# A minibinder against competence protein ComGF

The starting design is a 65-residue minibinder with two helices, set against competence protein ComGF from Facklamia.

Target sequence: MNKNRLENHKWQTKLNEALIYQVVFEDEVAFFQLNEENFLEKAQQNLKPTSLEVSDLLTEHKEQLNFTARYHIEGNHINLIQSIHTAKQYEISFEGPKVTLISADGSEIVLERVKR

Starting binder sequence: MKKFFKKFNNIEDLFKAIEEFLDLLIEYLELKKNGSPEEQKKVAEEIEEFREFFEELRKELKKNA

The binder's first helix runs from the target's strands, where binder Ile11 and Phe15 sit, to the target's helices, which meet binder Phe21, Leu25 and Leu29. Its second helix lies alongside, touching the target around His61 to Gln64 and at Gln82 and Ser83.

The structures here are predicted, and every binding outcome is computed from their interfaces rather than measured. Each design mutates the best binder so far, called the reference, and its mutations carry forward only if it becomes the new reference.

## The target's strands and their surroundings

Does mutating phenylalanine 15 to lysine lose or gain affinity relative to the reference?

Result: It loses a great deal of predicted affinity. Phe15, on the first helix, rests among target Leu15, Tyr21, Phe32 and Phe67, and with lysine the binder cannot be placed reliably. Burying a charge in this oily, aromatic patch is probably too costly.

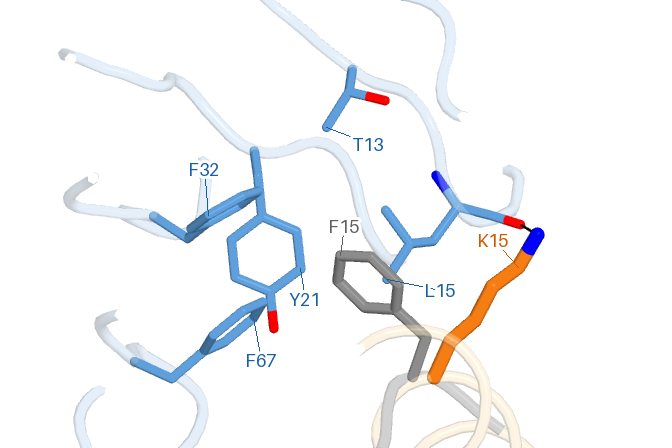
Phenylalanine 15 to lysine, with the old side chain gray, the new one orange, and target Leu15, Tyr21, Phe32 and Phe67 blue. Only one of the repeated predictions is pictured each time, with dashes for its possible hydrogen bonds; the text counts only contacts that most of the models share.

Would isoleucine 18 to methionine, leucine 25 to lysine, arginine 58 to lysine and glutamate 60 to tryptophan together compromise the binder's hold?

Result: Yes, severely, according to the prediction. In the reference, Ile18 meets target Phe67, Leu25 meets target Leu57 and His61, Arg58 pairs with target Glu63, and Glu60 touches target Ser83. No dependable arrangement remains. A charge at hydrophobic position 25 is a plausible cause, but the four mutations cannot be separated.

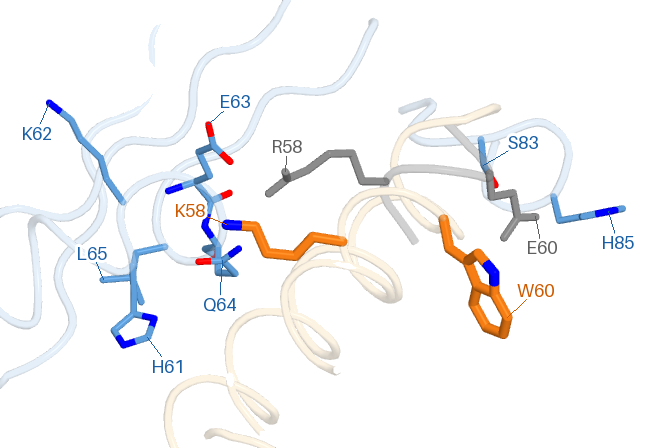
Glutamate 60 to tryptophan and arginine 58 to lysine, overlaid on the earlier pose near target Glu63, Ser83 and His85.

Does a design with asparagine 9 to lysine and asparagine 64 to phenylalanine retain less affinity than the reference?

Result: No, it is predicted to hold more, and it becomes the reference. Loop position 9 only grazes the target with either residue. On the second helix, Asn64 brushes target Ser83 and Ile84, whereas Phe64 settles against target Ile81 and Ile84. That hydrophobic contact may help, though neither mutation is tested alone.

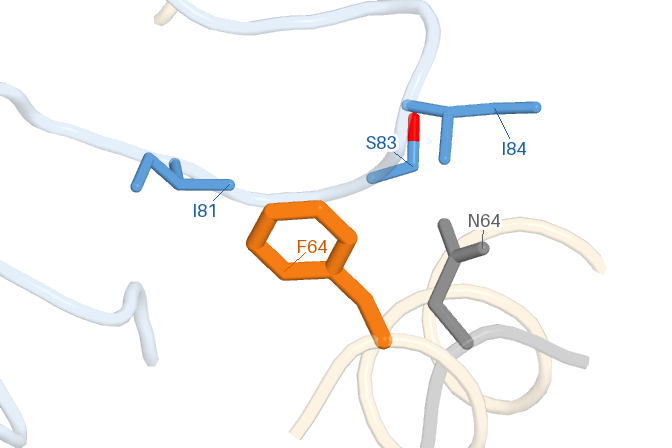
Asparagine 64 to phenylalanine, beside target Ile81, Ser83 and Ile84.

With phenylalanine 5 to tyrosine, glutamate 12 to lysine, leucine 14 to lysine and arginine 51 to asparagine, would you call the binder stronger or weaker?

Result: Much weaker, as modelled. Phe5 has no steady contact, but Glu12 forms a salt bridge with target Lys88 and hydrogen bonds with target Tyr90 and Ser107. Leu14 touches target Phe67, and Arg51 bonds to target His61. The mutant has no reliable placement. Repulsion between Lys12 and target Lys88 is one possible contributor.

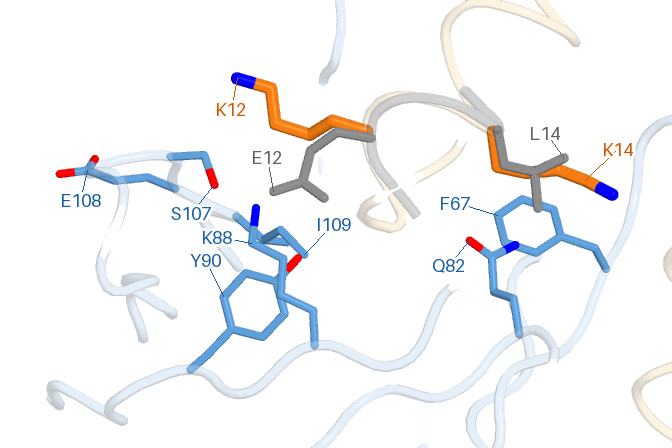
Glutamate 12 to lysine and leucine 14 to lysine, near target Phe67, Lys88, Tyr90 and Ser107.

Would isoleucine 11 to threonine with arginine 51 to leucine make a stronger or weaker candidate?

Result: Far weaker, the prediction suggests. Ile11 nestles against target Phe67, Leu80, Gln82 and Ile109, while Arg51 offers target His61 a hydrogen bond that leucine's side chain cannot make. The binder's position becomes uncertain, and either mutation could be responsible.

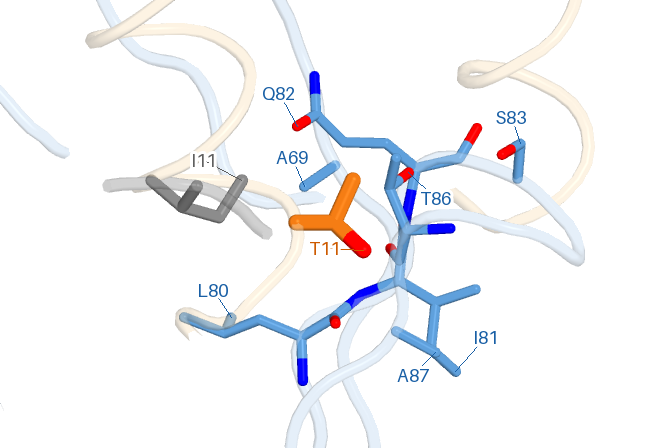
Isoleucine 11 to threonine, overlaid on the earlier pose near target Ala69, Leu80 and Gln82.

Does isoleucine 11 to threonine alone lose or gain affinity?

Result: Predicted affinity falls sharply. Even with Arg51 intact, no convincing complex emerges, so this mutation is sufficient to do the damage. Threonine is smaller and carries a hydroxyl, which probably suits the pocket lined by target Phe67, Leu80 and Ile109 poorly.

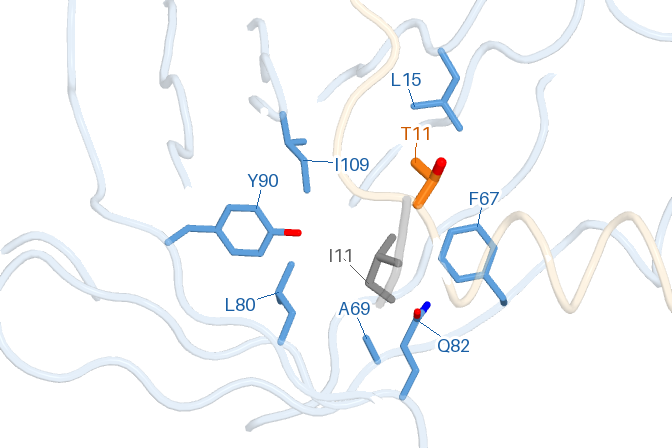
Isoleucine 11 to threonine, among target Phe67, Leu80, Gln82 and Ile109.

## Around target Gln82 and Glu63

Would leucine 14 to glutamine compromise the binder's hold?

Result: Unlikely; the hold is expected to tighten, and this design becomes the reference. Gln14 keeps leucine's contact with target Phe67 and adds a hydrogen bond to target Gln82, while binder Ile18 gains contact with target Leu65. Glutamine seems to suit this boundary between oily and polar surfaces, packing with its carbons and bonding with its amide.

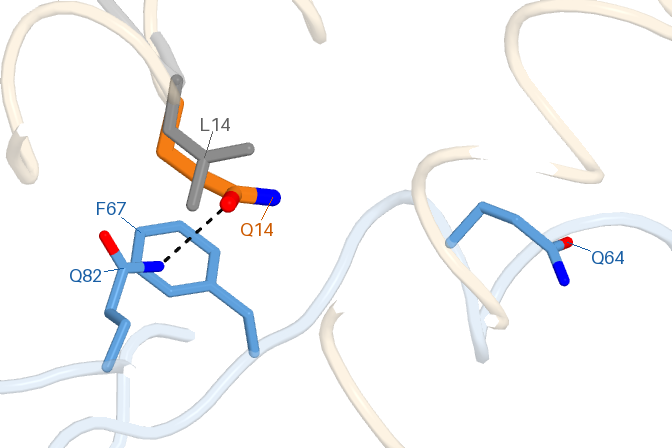
Leucine 14 to glutamine, beside target Gln64, Phe67 and Gln82.

Does the design with arginine 58 to histidine retain less affinity than the reference?

Result: Yes, its computed affinity is lower. Arg58 reaches from the second helix to form a salt bridge with target Glu63, whereas His58 makes no lasting contact. Histidine probably lacks both the length and the dependable positive charge needed.

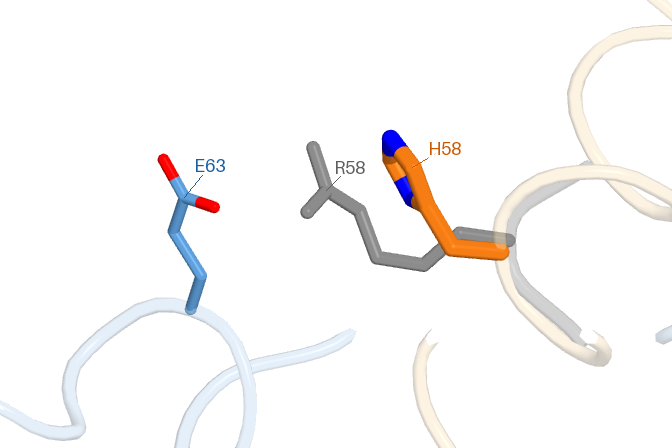
Arginine 58 to histidine, with target Glu63.

With arginine 51 to lysine and leucine 61 to valine, would you call the binder stronger or weaker?

Result: Stronger, by prediction, and it becomes the reference. Arg51 by now only skims target Gln64, while Lys51 lies against target His61 and Gln64. Val61 trades leucine's contact with target Thr68 for Ala69, stays against target Gln82 and adds a hydrogen bond between their backbones. Binder Glu12 loses its packing with target Tyr90. The smaller side chains may let the second helix settle closer, but their separate shares are unknown.

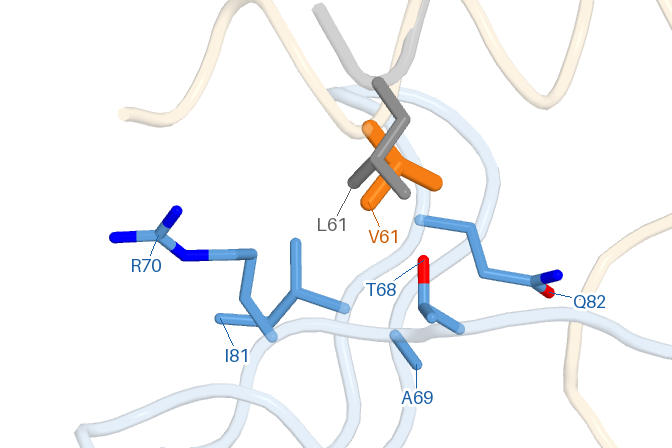
Leucine 61 to valine, near target Thr68, Ala69 and Gln82.

Would asparagine 10 to serine, isoleucine 26 to leucine, leucine 57 to histidine and phenylalanine 64 to asparagine make a stronger or weaker candidate?

Result: Stronger, as computed, and all four pass into the new reference. Position 10 stays against target Lys88, and position 26 shifts from target Leu47 to Phe39. Where Leu57 simply touches target Gln82, His57 hydrogen-bonds to it and reaches target Thr86. Position 64 gives up target Arg70 and Ile81 but keeps Ser83. Binder Phe8 also swaps packing for a backbone hydrogen bond with target Thr86. The new polar contacts may outweigh the losses, though no single mutation can claim the gain.

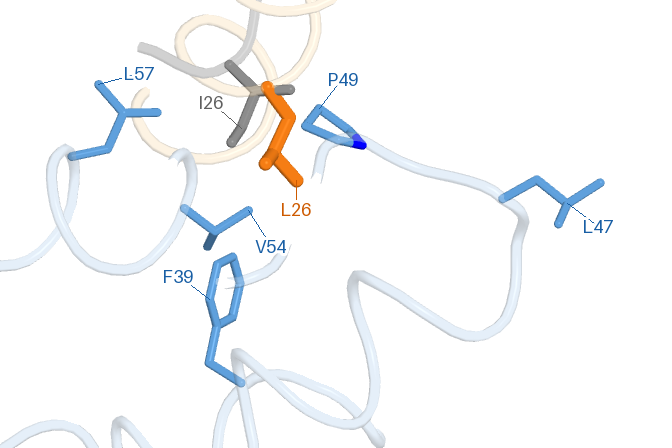
Isoleucine 26 to leucine, near target Phe39, Leu47 and Val54.

## The binder's first helix and the loop before it

Does combining lysine 7 to glutamate, glutamine 14 to histidine, phenylalanine 21 to glutamine and asparagine 64 to alanine lose or gain affinity?

Result: It suffers a large predicted loss. Positions 7, 14 and 64 keep their partners, including the hydrogen bond from position 14 to target Gln82. Gln21, however, scarcely reaches target His61 and Gln64, which Phe21 covers, and binder Lys51 also loses target His61. The missing ring is a reasonable but unproven explanation.

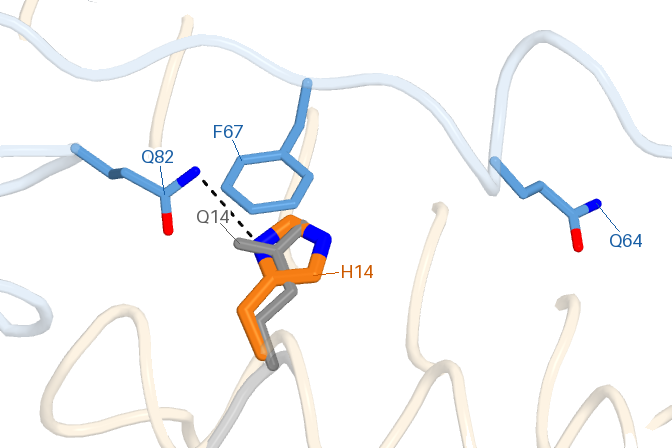
Glutamine 14 to histidine, beside target Gln64, Phe67 and Gln82.

Would isoleucine 11 to valine with glutamate 60 to aspartate compromise the hold?

Result: Unlikely; the modelled hold is about the same, so the reference stays. Val11 loses target Ile109 but keeps Phe32, Phe67 and Leu80. Asp60 preserves the hydrogen bond to target Ser83 and adds one to target His85. Valine resembles threonine in size, so polarity may be threonine's main problem, although Asp60 could be masking a cost here.

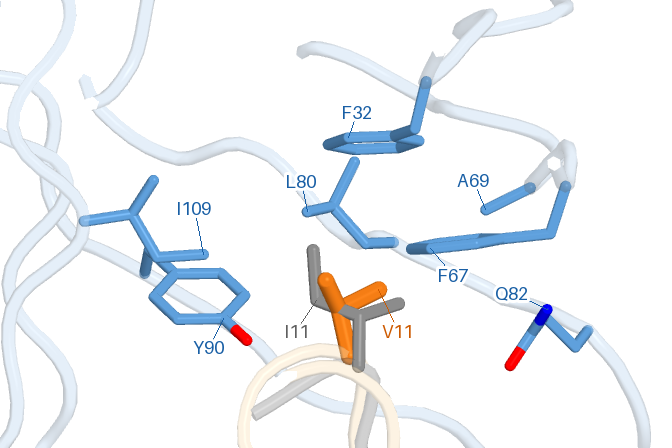
Isoleucine 11 to valine, among target Phe32, Phe67, Leu80 and Ile109.

Does a design with isoleucine 11 to valine and phenylalanine 21 to methionine retain less affinity?

Result: Yes, it is predicted to retain less. Of isoleucine's partners, Val11 here keeps only target Phe67, and Met21 holds target Gln64 but loses His61. Thinner packing at either site, or both, could explain the drop.

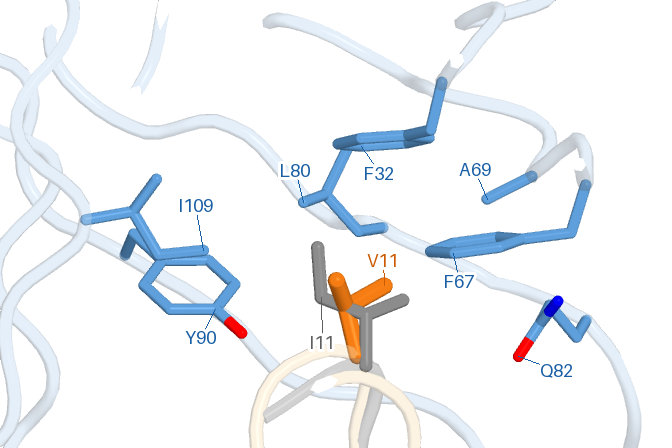
Isoleucine 11 to valine, with target Phe32, Phe67, Leu80 and Ile109.

With phenylalanine 8 to isoleucine, would you call the binder stronger or weaker?

Result: Weaker, in the prediction. This loop position keeps its backbone hydrogen bond to target Thr86, but neighbouring Lys9 loses its backbone pairing with target Ala87. The first helix gains some contacts, apparently without compensating. Isoleucine branches close to the backbone and may disturb the loop's shape.

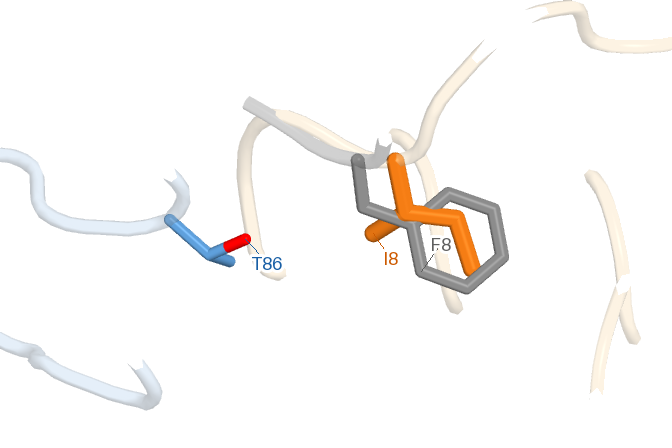
Phenylalanine 8 to isoleucine, beside target Thr86.

Would phenylalanine 15 to leucine with phenylalanine 21 to methionine make a stronger or weaker candidate?

Result: Weaker, the modelling suggests. Leu15 on the binder keeps target Leu15, Tyr21 and Phe67 but loses Phe32, and Met21 again lets go of target His61. Both replacements are hydrophobic, so the size or flatness of at least one ring probably matters too.

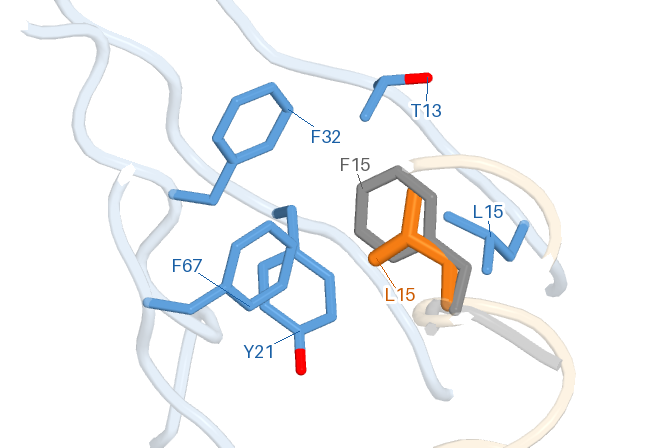
Phenylalanine 15 to leucine, among target Leu15, Tyr21, Phe32 and Phe67.

Does pairing phenylalanine 8 to isoleucine with asparagine 34 to tyrosine lose or gain affinity?

Result: It loses computed affinity. Position 34, on the first helix, has no steady target contact with either residue. Ile8 still bonds to target Thr86, but Lys9 again loses its bond to target Ala87, and Ser10 slips off target Lys88. This resembles the effect of Ile8 alone, with no evident rescue by tyrosine.

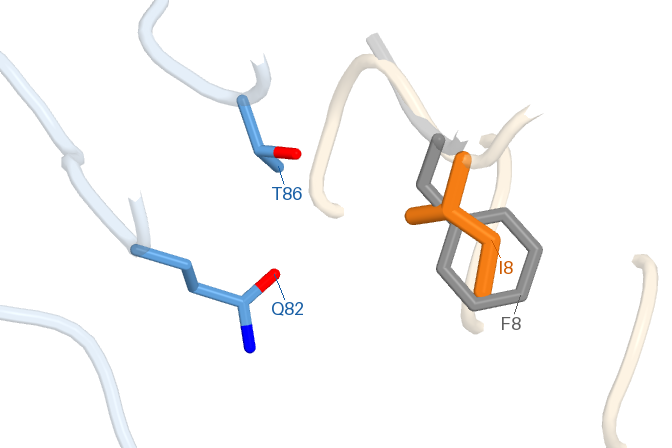
Phenylalanine 8 to isoleucine, near target Gln82 and Thr86.

## Around target His61 and Gln64

Would phenylalanine 54 to leucine with glutamate 55 to aspartate compromise the hold?

Result: Probably not; the expected hold is much the same, and the reference stands. On the second helix, Leu54 touches target Gln64 as Phe54 does. Asp55 adds a hydrogen bond to that residue, where Glu55 has no steady contact, while binder Glu60 loses target His85. The ring seems dispensable in this combination, and the extra bond brings no clear net benefit.

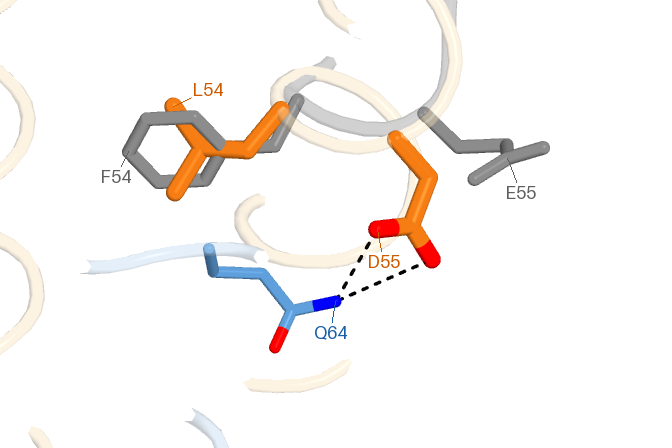
Phenylalanine 54 to leucine and glutamate 55 to aspartate, beside target Gln64.

Does a design with phenylalanine 21 to methionine and isoleucine 47 to leucine retain less affinity?

Result: Yes, its modelled affinity is lower. Position 47, on the second helix, makes no stable target contact before or after. Met21 keeps target Gln64 and gains Leu65, but loses His61. Every design with Met21 loses that contact and fares worse, which points toward this mutation without isolating it.

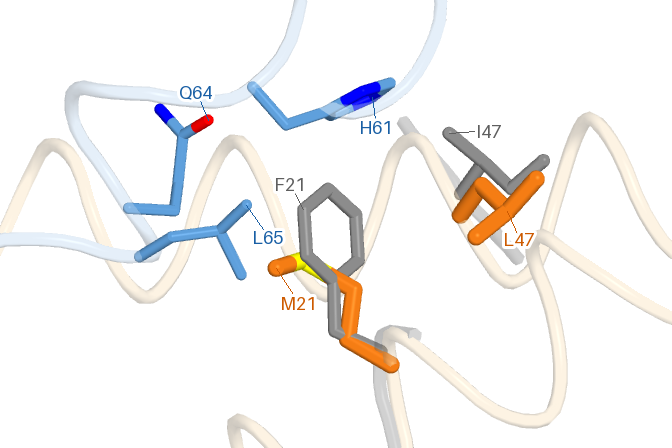
Phenylalanine 21 to methionine and isoleucine 47 to leucine, with target His61, Gln64 and Leu65.

With phenylalanine 21 to tyrosine and glutamate 30 to aspartate, would you call the binder stronger or weaker?

Result: Neither; predicted binding is comparable, and the reference is kept. Tyr21 preserves the ring's contacts with target His61 and Gln64 and adds a hydrogen bond to the histidine. Glu30 only brushes target Leu47, Lys48 and Pro49, and Asp30 has no steady contact. An aromatic ring at position 21 appears to count for more than the added hydroxyl.

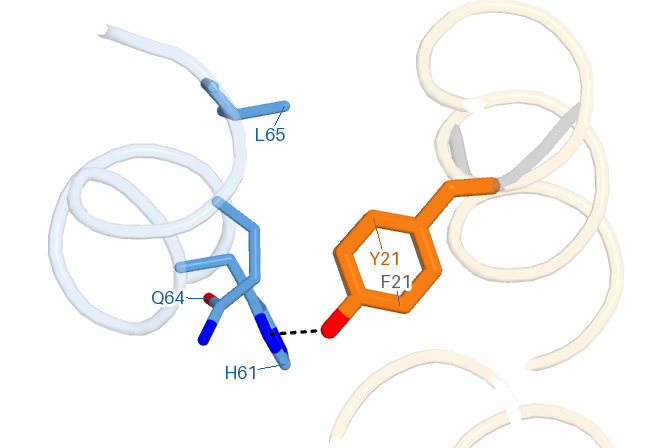
Phenylalanine 21 to tyrosine, beside target His61, Gln64 and Leu65.

## The whole interface

The best design overall is: MKKFFKKFKSIEDQFKAIEEFLDLLLEYLELKKNGSPEEQKKVAEEIEEFKEFFEEHRKEVKKNA

It carries asparagine 9 to lysine, asparagine 10 to serine, leucine 14 to glutamine, isoleucine 26 to leucine, arginine 51 to lysine, leucine 57 to histidine and leucine 61 to valine, with position 64 back at asparagine. Its interface is modelled with confidence, and its predicted binding is far better than the starting design's.

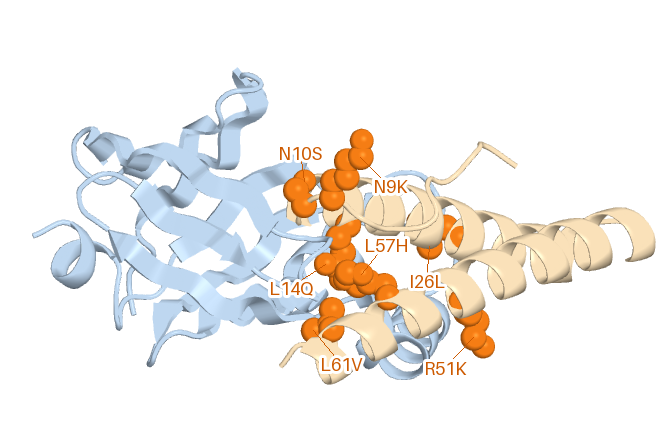
The final complex, with the target pale blue, the binder pale orange and side chains that differ from the start as orange spheres.

The predictions favor a hydrophobic face on the binder's first helix: a branched nonpolar residue at 11 and phenylalanine at 15 against the target's strands, and an aromatic ring at 21 against target His61 and Gln64. Binder Ile18 and leucines 22, 25, 26 and 29 extend that face.

Around it, they favor matched polar partners. Binder Gln14 and His57 bond to target Gln82, Glu12 pairs with target Lys88, and arginine outperforms histidine at 58, near target Glu63. Lys51 and Val61 are favored as a pair, and Phe8 appears to help the binder's loop keep its backbone bond to target Ala87.

They argue against lysine at 15, threonine at 11, isoleucine at 8 and, on the less direct evidence of combined mutations, reversing the charge at 12 or removing the ring at 21.